Researcher: The target is the endoribonuclease YbeY from Pseudomonadota: MALNSLSLSLQFGKFPDAALHRAALPRHSVARWIRHALQSDAEITVRIVGAEEGQALNRDYRAKDYATNVLTFDYTQAPYVTADLVLCAPVVAKEAQDNQKTLQAHYAHLLVHGTLHAQGYDHETGEEDAEEMEALEIEILAGLGFDNPYR

The starting nanobody, numbered sequentially along its chain, is: QVQLVESGGGLVQAGGSLRLSCAASRRTSNLYSMAWFRQAPGKEREFVAKIYMTFDSTTYGDSVKGRFTISRDNAEYLVYLQMDSLKPEDTAVYYCAAAVALDRGGRFVPELYWGQGTQVTVSS

Structure prediction before any mutation:
Amino acid sequence: MALNSLSLSLQFGKFPDAALHRAALPRHSVARWIRHALQSDAEITVRIVGAEEGQALNRDYRAKDYATNVLTFDYTQAPYVTADLVLCAPVVAKEAQDNQKTLQAHYAHLLVHGTLHAQGYDHETGEEDAEEMEALEIEILAGLGFDNPYR
Amino acid sequence: QVQLVESGGGLVQAGGSLRLSCAASRRTSNLYSMAWFRQAPGKEREFVAKIYMTFDSTTYGDSVKGRFTISRDNAEYLVYLQMDSLKPEDTAVYYCAAAVALDRGGRFVPELYWGQGTQVTVSS
């Protein structure tokens, strides 16, 4: 079965451990992960930011809980999805460490999650909606060779 | 919370140029990006160009690459779209969009704001 087309812009801000994060996010892998979560053609920008740029987006970021780990701007919907996914590298790294995941596995989960969000899936509106979205995430990640992120 | 006002639209002959402007009605400290989209009659809204406010980067839709340039002035919340080598298929209503990361209790929540649009008509 042919996958939907994707125009991917993968961007990294300036921050200390950028090389480590680039190594976890080869462009080919990121494109493959996002395509497996798409139900329509899309233009997706992924930007990985450091703490300084992350704090410019949220002044309390450094002093607060790391509860938000993907900022998604879904400009347009199907049949042509246009979205930005913004991930803060130190937040992603800490979450991966805290949950005993590799950096790559955690990024794959967050990118699949953000791509589903950009298409209108929501896990915050109710338990049934959350279970549907999580089940889809588990299925997509398994097909990509990643473990269930919700075990 | 933010109103966007587009200007600069109009009628132009094929091969000509126009410059669109987008201004925010009030400033916000959490502005992430500003973008242009367009919608021709009977078609879906199409991405045209995007500029990021926190770093030097722009992106363009394939159909306008090399002909259109997005920029901002030093005031940061005024964005331009320079449209060169215009073609009849560029005829559309052009919309400005702003992506804002709102702070709600220490979490940033993405919000999108759209202008009302400005008509661009390219005659053959």
């Amino acid at each position: 079965m042919a996958l939907n087309s994707l125009s991917l812009s993968l961007q990294f801000g300036k921050f200390p451990d950028a090389a480590l994060h680039r190594a976890a996010l080869p462009r080919h892998s990121v494109a493959r992960w996002i395509r497996h979560a798409l139900q329509s053609d899309a233009e997706i920008t992924v930007r990985i930011v450091g703490a300084e740029e992350g704090q410019a987006l949220n002044r309390d970021y450094r002093a607060k809980d790391y509860a938000t780990n993907v900022l998604t701007f879904d400009y347009t919907q199907a049949p042509y999805v246009t979205a930005d996914l913004v991930l803060c590298a130190p937040v992603v790294a800490k979450e991966a460490q805290d949950n005993q995941k590799t950096l790559q596995a955690h990024y794959a989960h967050l990118l699949v999650h953000g791509t589903l969000h950009a298409q209108g899936y929501d896990h915050e509106t109710g338990e049934e909606d959350a279970e549907e979205m999580e089940a889809l995430e588990i299925e997509i990640l398994a097909g990509l060779g990643f473990d269930n992120p919700y075990r | 919370q933010v109103q966007l006002v587009e200007s600069g639209g109009g009628l132009v002959q094929a091969g000509g140029s126009l410059r669109l402007s987008c201004a925010a009605s009030r400033r916000t400290s959490n502005l992430y990006s500003m973008a242009w989209f367009r919608q021709a009659p009977g078609k879906e809204r199409e991405f045209v160009a995007k500029i990021y406010m926190t770093f030097d980067s722009t992106t363009y839709g394939d159909s306008v690459k090399g002909r259109f340039t997005i920029s901002r002035d030093n005031a940061e919340y005024l964005v331009y779209l320079q449209m060169d080598s215009l073609k009849p298929e560029d005829t559309a209503v052009y919309y400005c969009a702003a992506a804002v990361a709102l702070d709600r209790g220490g979490r940033f929540v993405p919000e999108l704001y759209w202008g009302q649009g400005t008509q661009v008509t390219v005659s053959s």

Modeller: All structures and outcomes here come from computational predictions of the binding interface, not from measurements.

Researcher: Is predicted binding worse or better with the binder's leucine 112 to valine, in CDR3?

Modeller: Better, and we keep it. Leu112 lies against the target's Phe73 and Tyr75, whereas Val112 here meets only Tyr75. Fewer contacts don't explain a gain, though a compact side chain may fit more easily beside these rings.

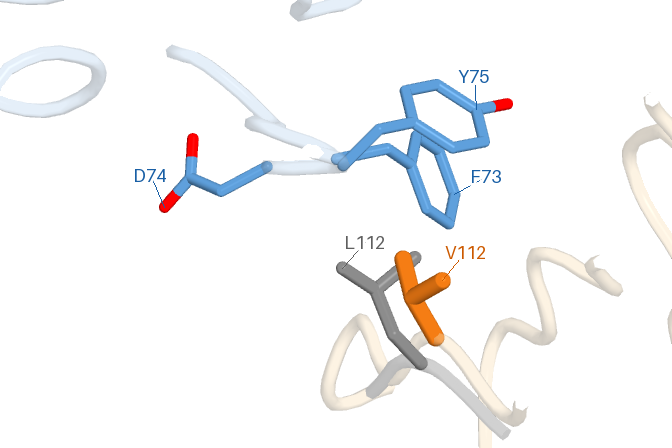
Leucine 112 to valine near the target's Phe73, Asp74 and Tyr75, with the old side chain gray, the new one orange and target residues blue. Each close-up shows one of several predicted models, with close polar atoms joined by dashes; the text goes by what most predictions agree on, which may be fewer bonds.

Researcher: Where does tyrosine 32 to glycine, with glycine 106 to leucine, land relative to the best design so far?

Modeller: Far below it, with no reliable binding pose predicted. Tyr32 in CDR1 spans the target's Leu57, Phe73, Asp84 and Val86, while Gly106 in CDR3 has no lasting contact. Losing that ring is a plausible cause, but the mutations aren't separated.

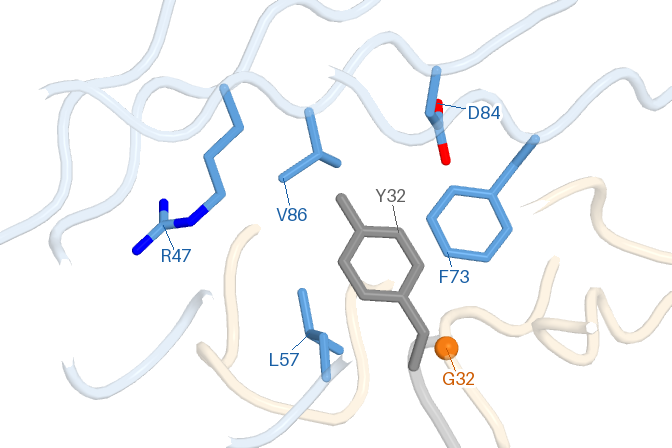
Tyrosine 32 to glycine, with the target's Arg47, Leu57, Phe73, Asp84 and Val86.

Researcher: Does threonine 28 to serine improve predicted binding?

Modeller: No, it's roughly neutral, so it is set aside. Neither side chain at this CDR1 position keeps contact with the target.

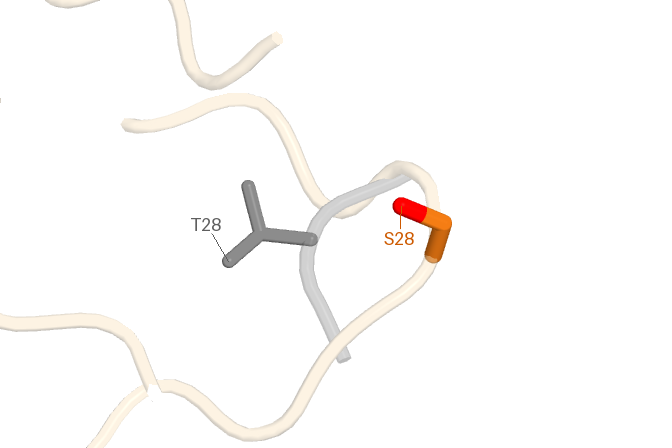
Threonine 28 to serine, with the old binder laid onto the new pose and no target residue close enough to draw.

Researcher: Is predicted binding worse or better with alanine 99 to glycine plus glutamate 111 to lysine?

Modeller: Neither, so the pair is dropped. Ala99 in CDR3 rests against the target's Phe73 and Tyr75, while glycine only grazes Phe73. Position 111 brushes that ring with either charge. The binder's Arg107 gains a salt bridge to the target's Asp60, without a net benefit.

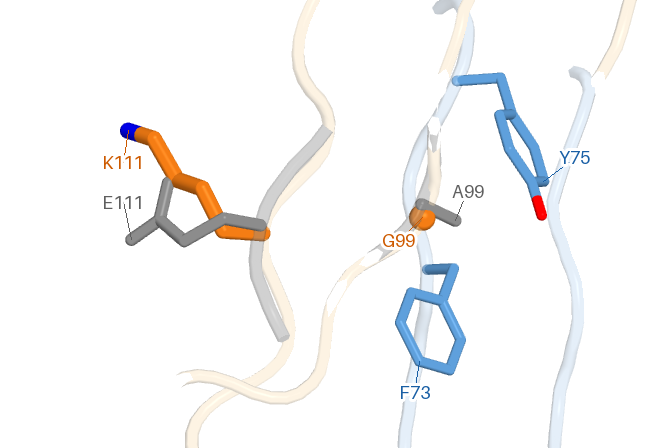
Alanine 99 to glycine and glutamate 111 to lysine, with the target's Phe73 and Tyr75.

Researcher: Where does glycine 106 to isoleucine land on its own?

Modeller: Below the best design so far, in the prediction. Neither residue holds a contact with the target, so contacts don't explain it. Perhaps a branched, hydrophobic side chain restricts the CDR3 loop.

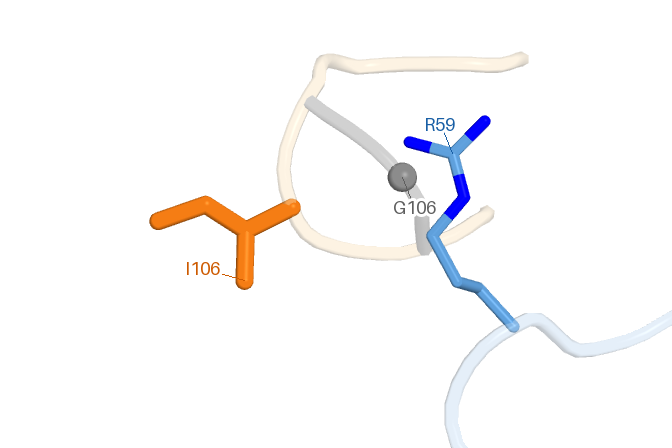
Glycine 106 to isoleucine, with the target's Arg59.

Researcher: Does serine 57 to glycine, with aspartate 103 to asparagine, improve binding?

Modeller: No, it's predicted to be roughly neutral. CDR2 loses Ser57's hydrogen bond to the target's Gln11, and CDR3 loses Asp103's salt bridge to the target's Arg59. Meanwhile the binder's Thr54 settles against the target's Glu53. Both polar links seem dispensable, or their loss is offset.

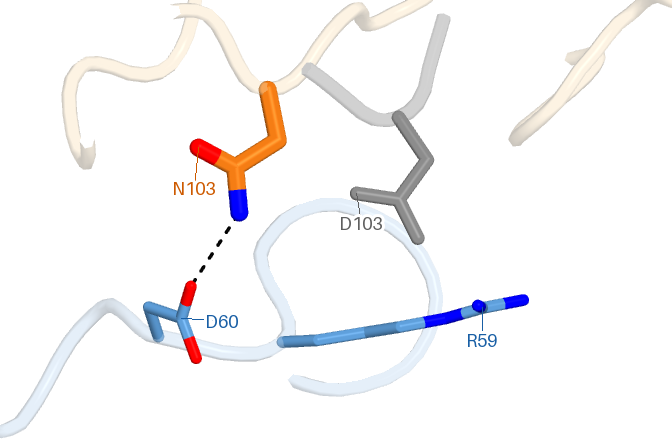
Aspartate 103 to asparagine, with the target's Arg59 and Asp60.

Researcher: Is binding worse or better with phenylalanine 108 to leucine?

Modeller: Essentially unchanged in the model. This CDR3 ring lies along the target's Leu57, Asn58 and Arg59. Leucine keeps Leu57 and reaches Tyr61 and Leu71 instead, while the binder's Ser57 loses its hydrogen bond. An aliphatic side chain apparently serves about as well.

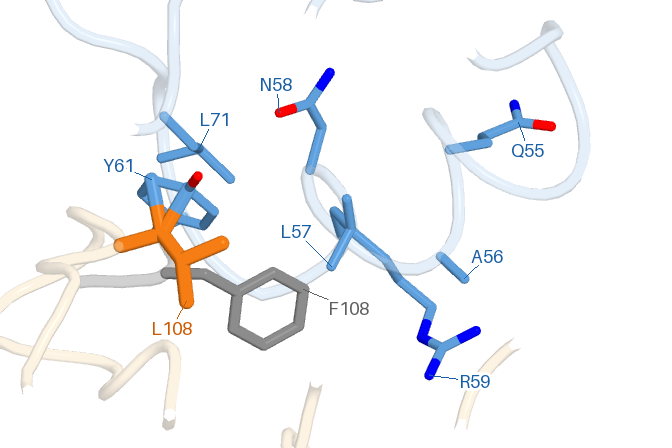
Phenylalanine 108 to leucine, with the target's Leu57, Asn58, Arg59, Tyr61 and Leu71 among the residues drawn.

Researcher: Where does the mutant with glycine 106 to asparagine and phenylalanine 108 to tyrosine land?

Modeller: On par, as predicted, so Val112 remains our only change. Asn106 comes lightly against the target's Arg59, Asp60 and Arg62, while Tyr108 retains only Arg59 of phenylalanine's partners. Position 106 can therefore take a side chain, at least in this pairing, and a polar one may suit those charged neighbours.

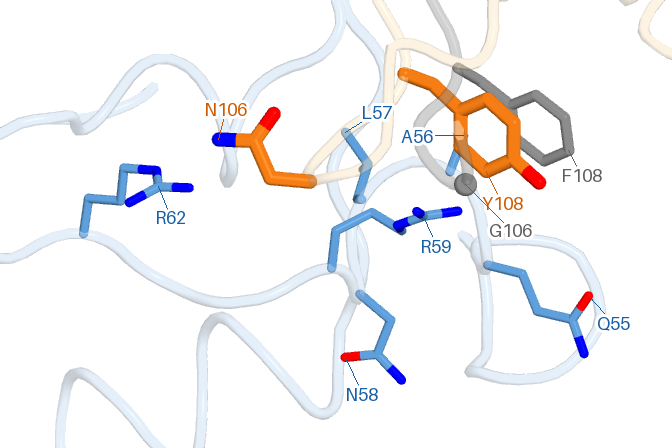
Glycine 106 to asparagine and phenylalanine 108 to tyrosine, with the target's Leu57, Asn58, Arg59 and Arg62 among the residues drawn.

Researcher: Does asparagine 30 to threonine, with alanine 101 to valine, improve predicted binding?

Modeller: Yes, and both are carried forward. Ala101 in CDR3 hardly reaches the target's Leu57 and Phe73, but valine sits firmly against both. In CDR1, Asn30 skims the target's Ala56, and threonine also skims Leu57. Filling that hydrophobic patch is the likelier explanation, though neither mutation appears alone.

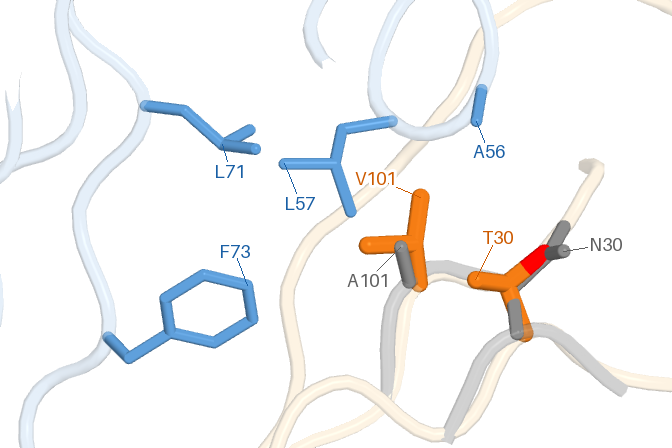
Asparagine 30 to threonine and alanine 101 to valine, with the target's Ala56, Leu57, Leu71 and Phe73.

Researcher: Is predicted binding worse or better with tyrosine 32 to phenylalanine and threonine 54 to arginine?

Modeller: Worse. Without the hydroxyl, residue 32 keeps the target's Leu57, Phe73 and Val86 but trades Asp84 for Arg47. In CDR2, Thr54 only brushes the target's Glu53, while arginine lies against Glu53 and Ala56. The binder's Glu44 and Tyr52 add contacts too. The hydroxyl may matter near Asp84, or arginine may fit poorly.

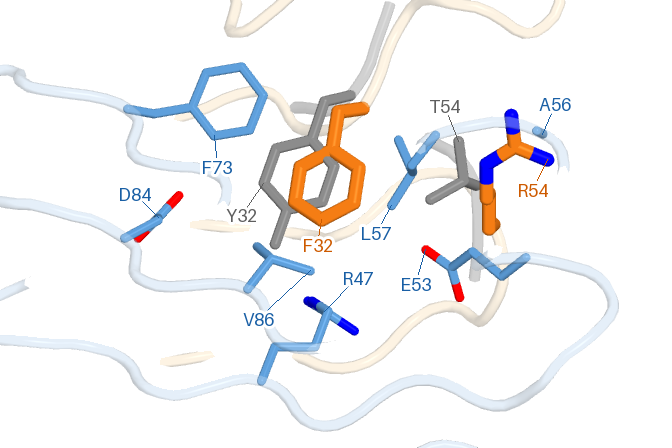
Tyrosine 32 to phenylalanine and threonine 54 to arginine, with the target's Arg47, Glu53, Ala56, Leu57, Phe73, Asp84 and Val86.

Researcher: Where does proline 110 to methionine, with valine 112 to histidine, land?

Modeller: Far below the best design so far, and the prediction settles on no trustworthy pose. Pro110 in CDR3 lies along the target strand at Leu71, Thr72 and Phe73, and Val112 by now touches both Phe73 and Tyr75. Two larger side chains may crowd that strand, but either could be responsible.

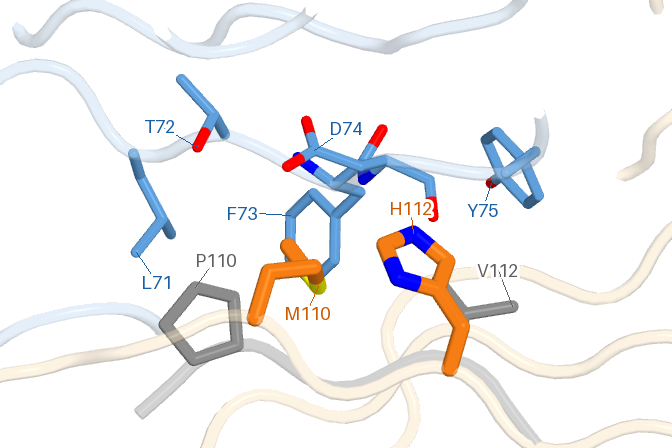
Proline 110 to methionine and valine 112 to histidine, laid onto the earlier design's pose, with the target's Leu71 through Tyr75.

Researcher: Does threonine 28 to serine, combined with alanine 99 to glycine, improve binding?

Modeller: Yes, in the prediction, and both are kept. Residue 28 still has no stable contact, and Gly99 touches the target's Phe73 and Tyr75 more lightly than alanine. Elsewhere, the binder's Lys50 comes against Tyr75, and its Arg107 forms a salt bridge with the target's Glu124. Removing a methyl may let the interface settle differently. Yet both mutations appeared in neutral mutants before Thr30 and Val101 arrived, so the gain may depend on context.

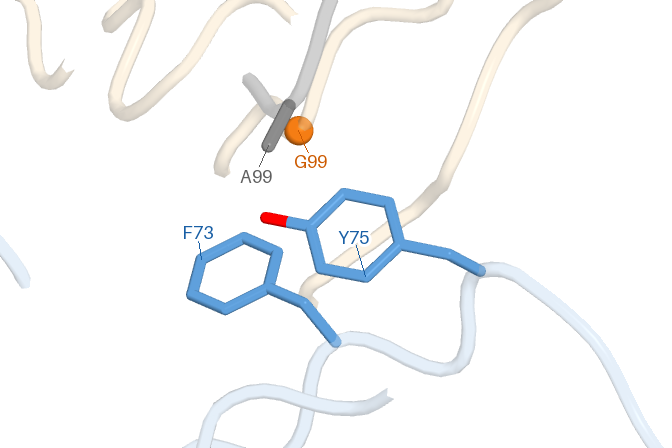
Alanine 99 to glycine, with the target's Phe73 and Tyr75.

Researcher: Is predicted binding worse or better with valine 112 to alanine?

Modeller: Worse. Alanine keeps the target's Tyr75 but loses Phe73, and the salt bridge from the binder's Arg107 to Glu124 disappears. With valine ahead of both leucine and alanine, this site seems to prefer an intermediate size.

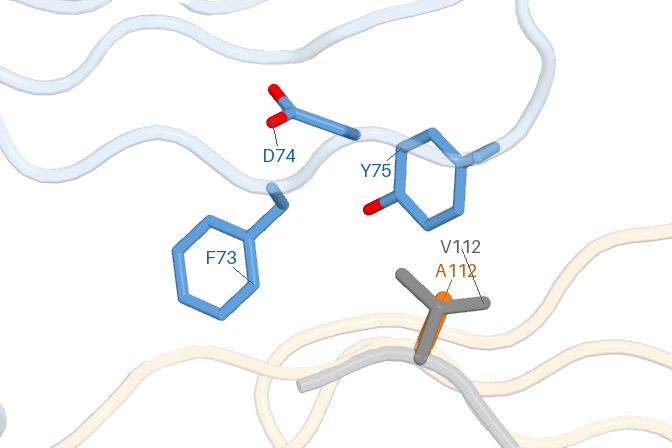
Valine 112 to alanine, with the target's Phe73, Asp74 and Tyr75.

Researcher: Where does phenylalanine 55 to leucine, with valine 100 to isoleucine, land?

Modeller: It's predicted to fall below the best design so far. Phe55 in CDR2 lies against the target's Arg47, whereas leucine merely grazes Arg47, Gly13 and Glu53. Position 100 in CDR3 just brushes the target's Phe73 either way. The binder's Tyr32 and Thr54 gain hydrogen bonds, but its Ser57 loses one and Phe108 leaves the target's Leu57. Aromatic rings pair well with arginine, so losing one may be the cost, though that isn't isolated.

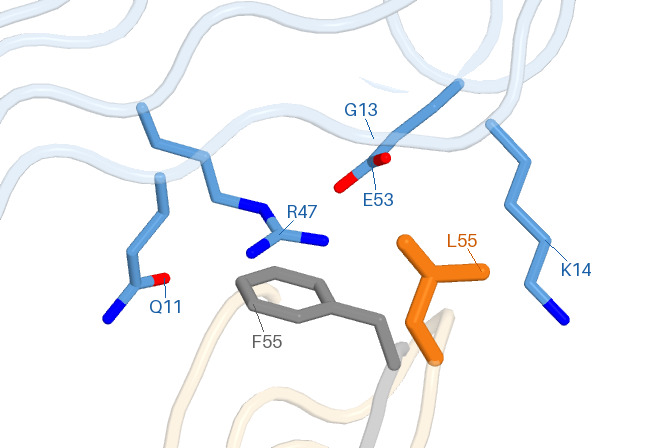
Phenylalanine 55 to leucine, with the target's Gln11, Gly13, Lys14, Arg47 and Glu53.

Researcher: Does threonine 54 to lysine, with proline 110 to serine, improve predicted binding?

Modeller: No, it's roughly neutral, and neither is kept. Where threonine skims the target's Glu53, lysine lies against it and forms a salt bridge with Glu52. Ser110 gives up the target's Leu71, keeps Phe73 and hydrogen-bonds to the backbone of Thr72. However, the binder's Tyr32 shifts from Leu57 and Asp84 toward Glu53, and its Ser33 loses a hydrogen bond to Tyr75. Gains and losses may cancel.

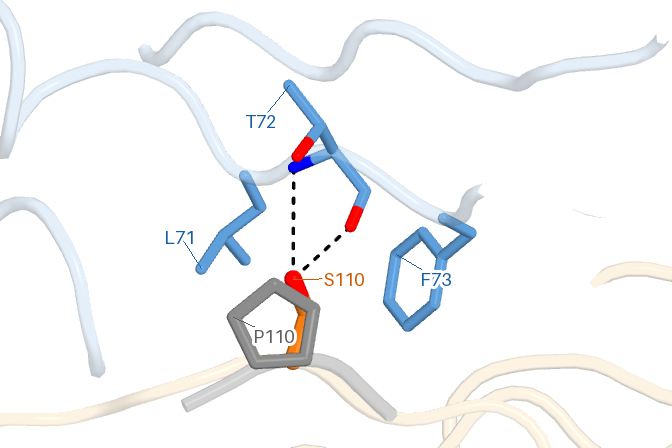
Proline 110 to serine, with the target's Leu71, Thr72 and Phe73.

Researcher: Is predicted binding worse or better with glycine 99 to glutamine?

Modeller: Much worse. Glutamine presses against the target's Phe73 and Tyr75, which glycine only grazes, and hydrogen-bonds to the backbone of Asp74. Other binder residues gain contact with Tyr75, but Tyr32 loses the target's Val86, Phe108 loses Arg59 and Pro110 loses Thr72. The long side chain probably acts as a wedge, making local contacts at its neighbours' expense.

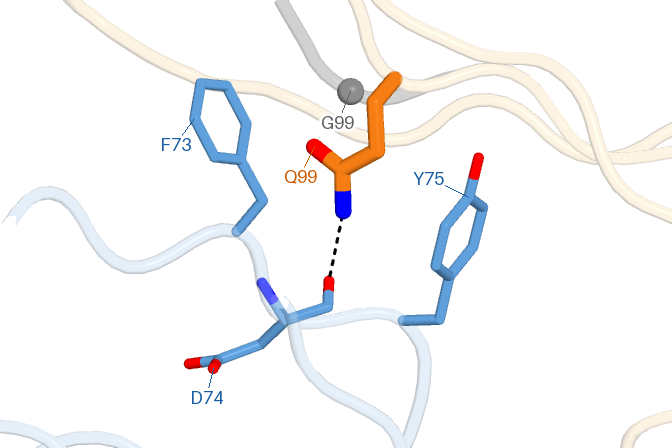
Glycine 99 to glutamine, with the target's Phe73, Asp74 and Tyr75.

Researcher: Which design is best overall?

Modeller: The one carrying Ser28, Thr30, Gly99, Val101 and Val112. It has a confidently modelled interface and is predicted to bind far better than the start: QVQLVESGGGLVQAGGSLRLSCAASRRSSTLYSMAWFRQAPGKEREFVAKIYMTFDSTTYGDSVKGRFTISRDNAEYLVYLQMDSLKPEDTAVYYCAAGVVLDRGGRFVPEVYWGQGTQVTVSS

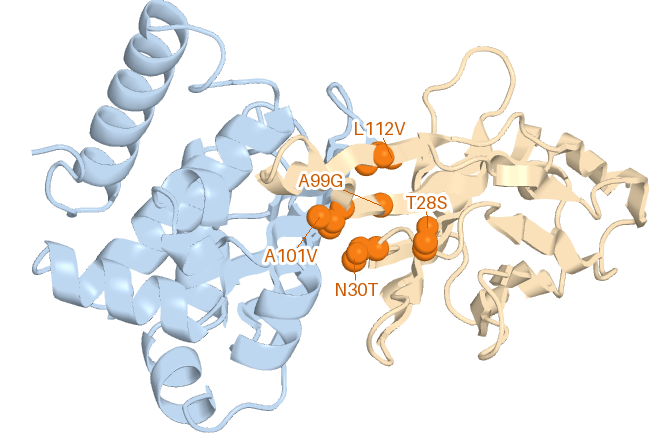
The whole final complex, with the target pale blue, the binder pale orange and side chains that differ from the start as orange spheres.

Researcher: What does this target want from a binder?

Modeller: The predictions favor a close hydrophobic fit around the target's Leu57, Phe73 and Tyr75. On the binder, that means tyrosine at 32, valine at 101 and 112, a small residue such as proline or serine at 110, and glycine or alanine at 99. Position 108 accepts phenylalanine or leucine, and the ring at 55 looks worth keeping against the target's Arg47.

The binder's framework residues Phe37, Phe47 and Trp114 cover the target's strands, although they go untested here. So do its polar anchors: Ser33 to the target's Tyr75, Lys50 to Thr45 and Asp84, and Tyr52 to Asp84.

The predictions argue against glutamine at 99, isoleucine at 106, alanine at 112, and enlarging 110 and 112 together. Both mutants that replace Tyr32 also fare worse, though each has a second mutation. An added hydrogen bond or salt bridge is no guarantee of a predicted gain, especially when the surrounding packing is disturbed.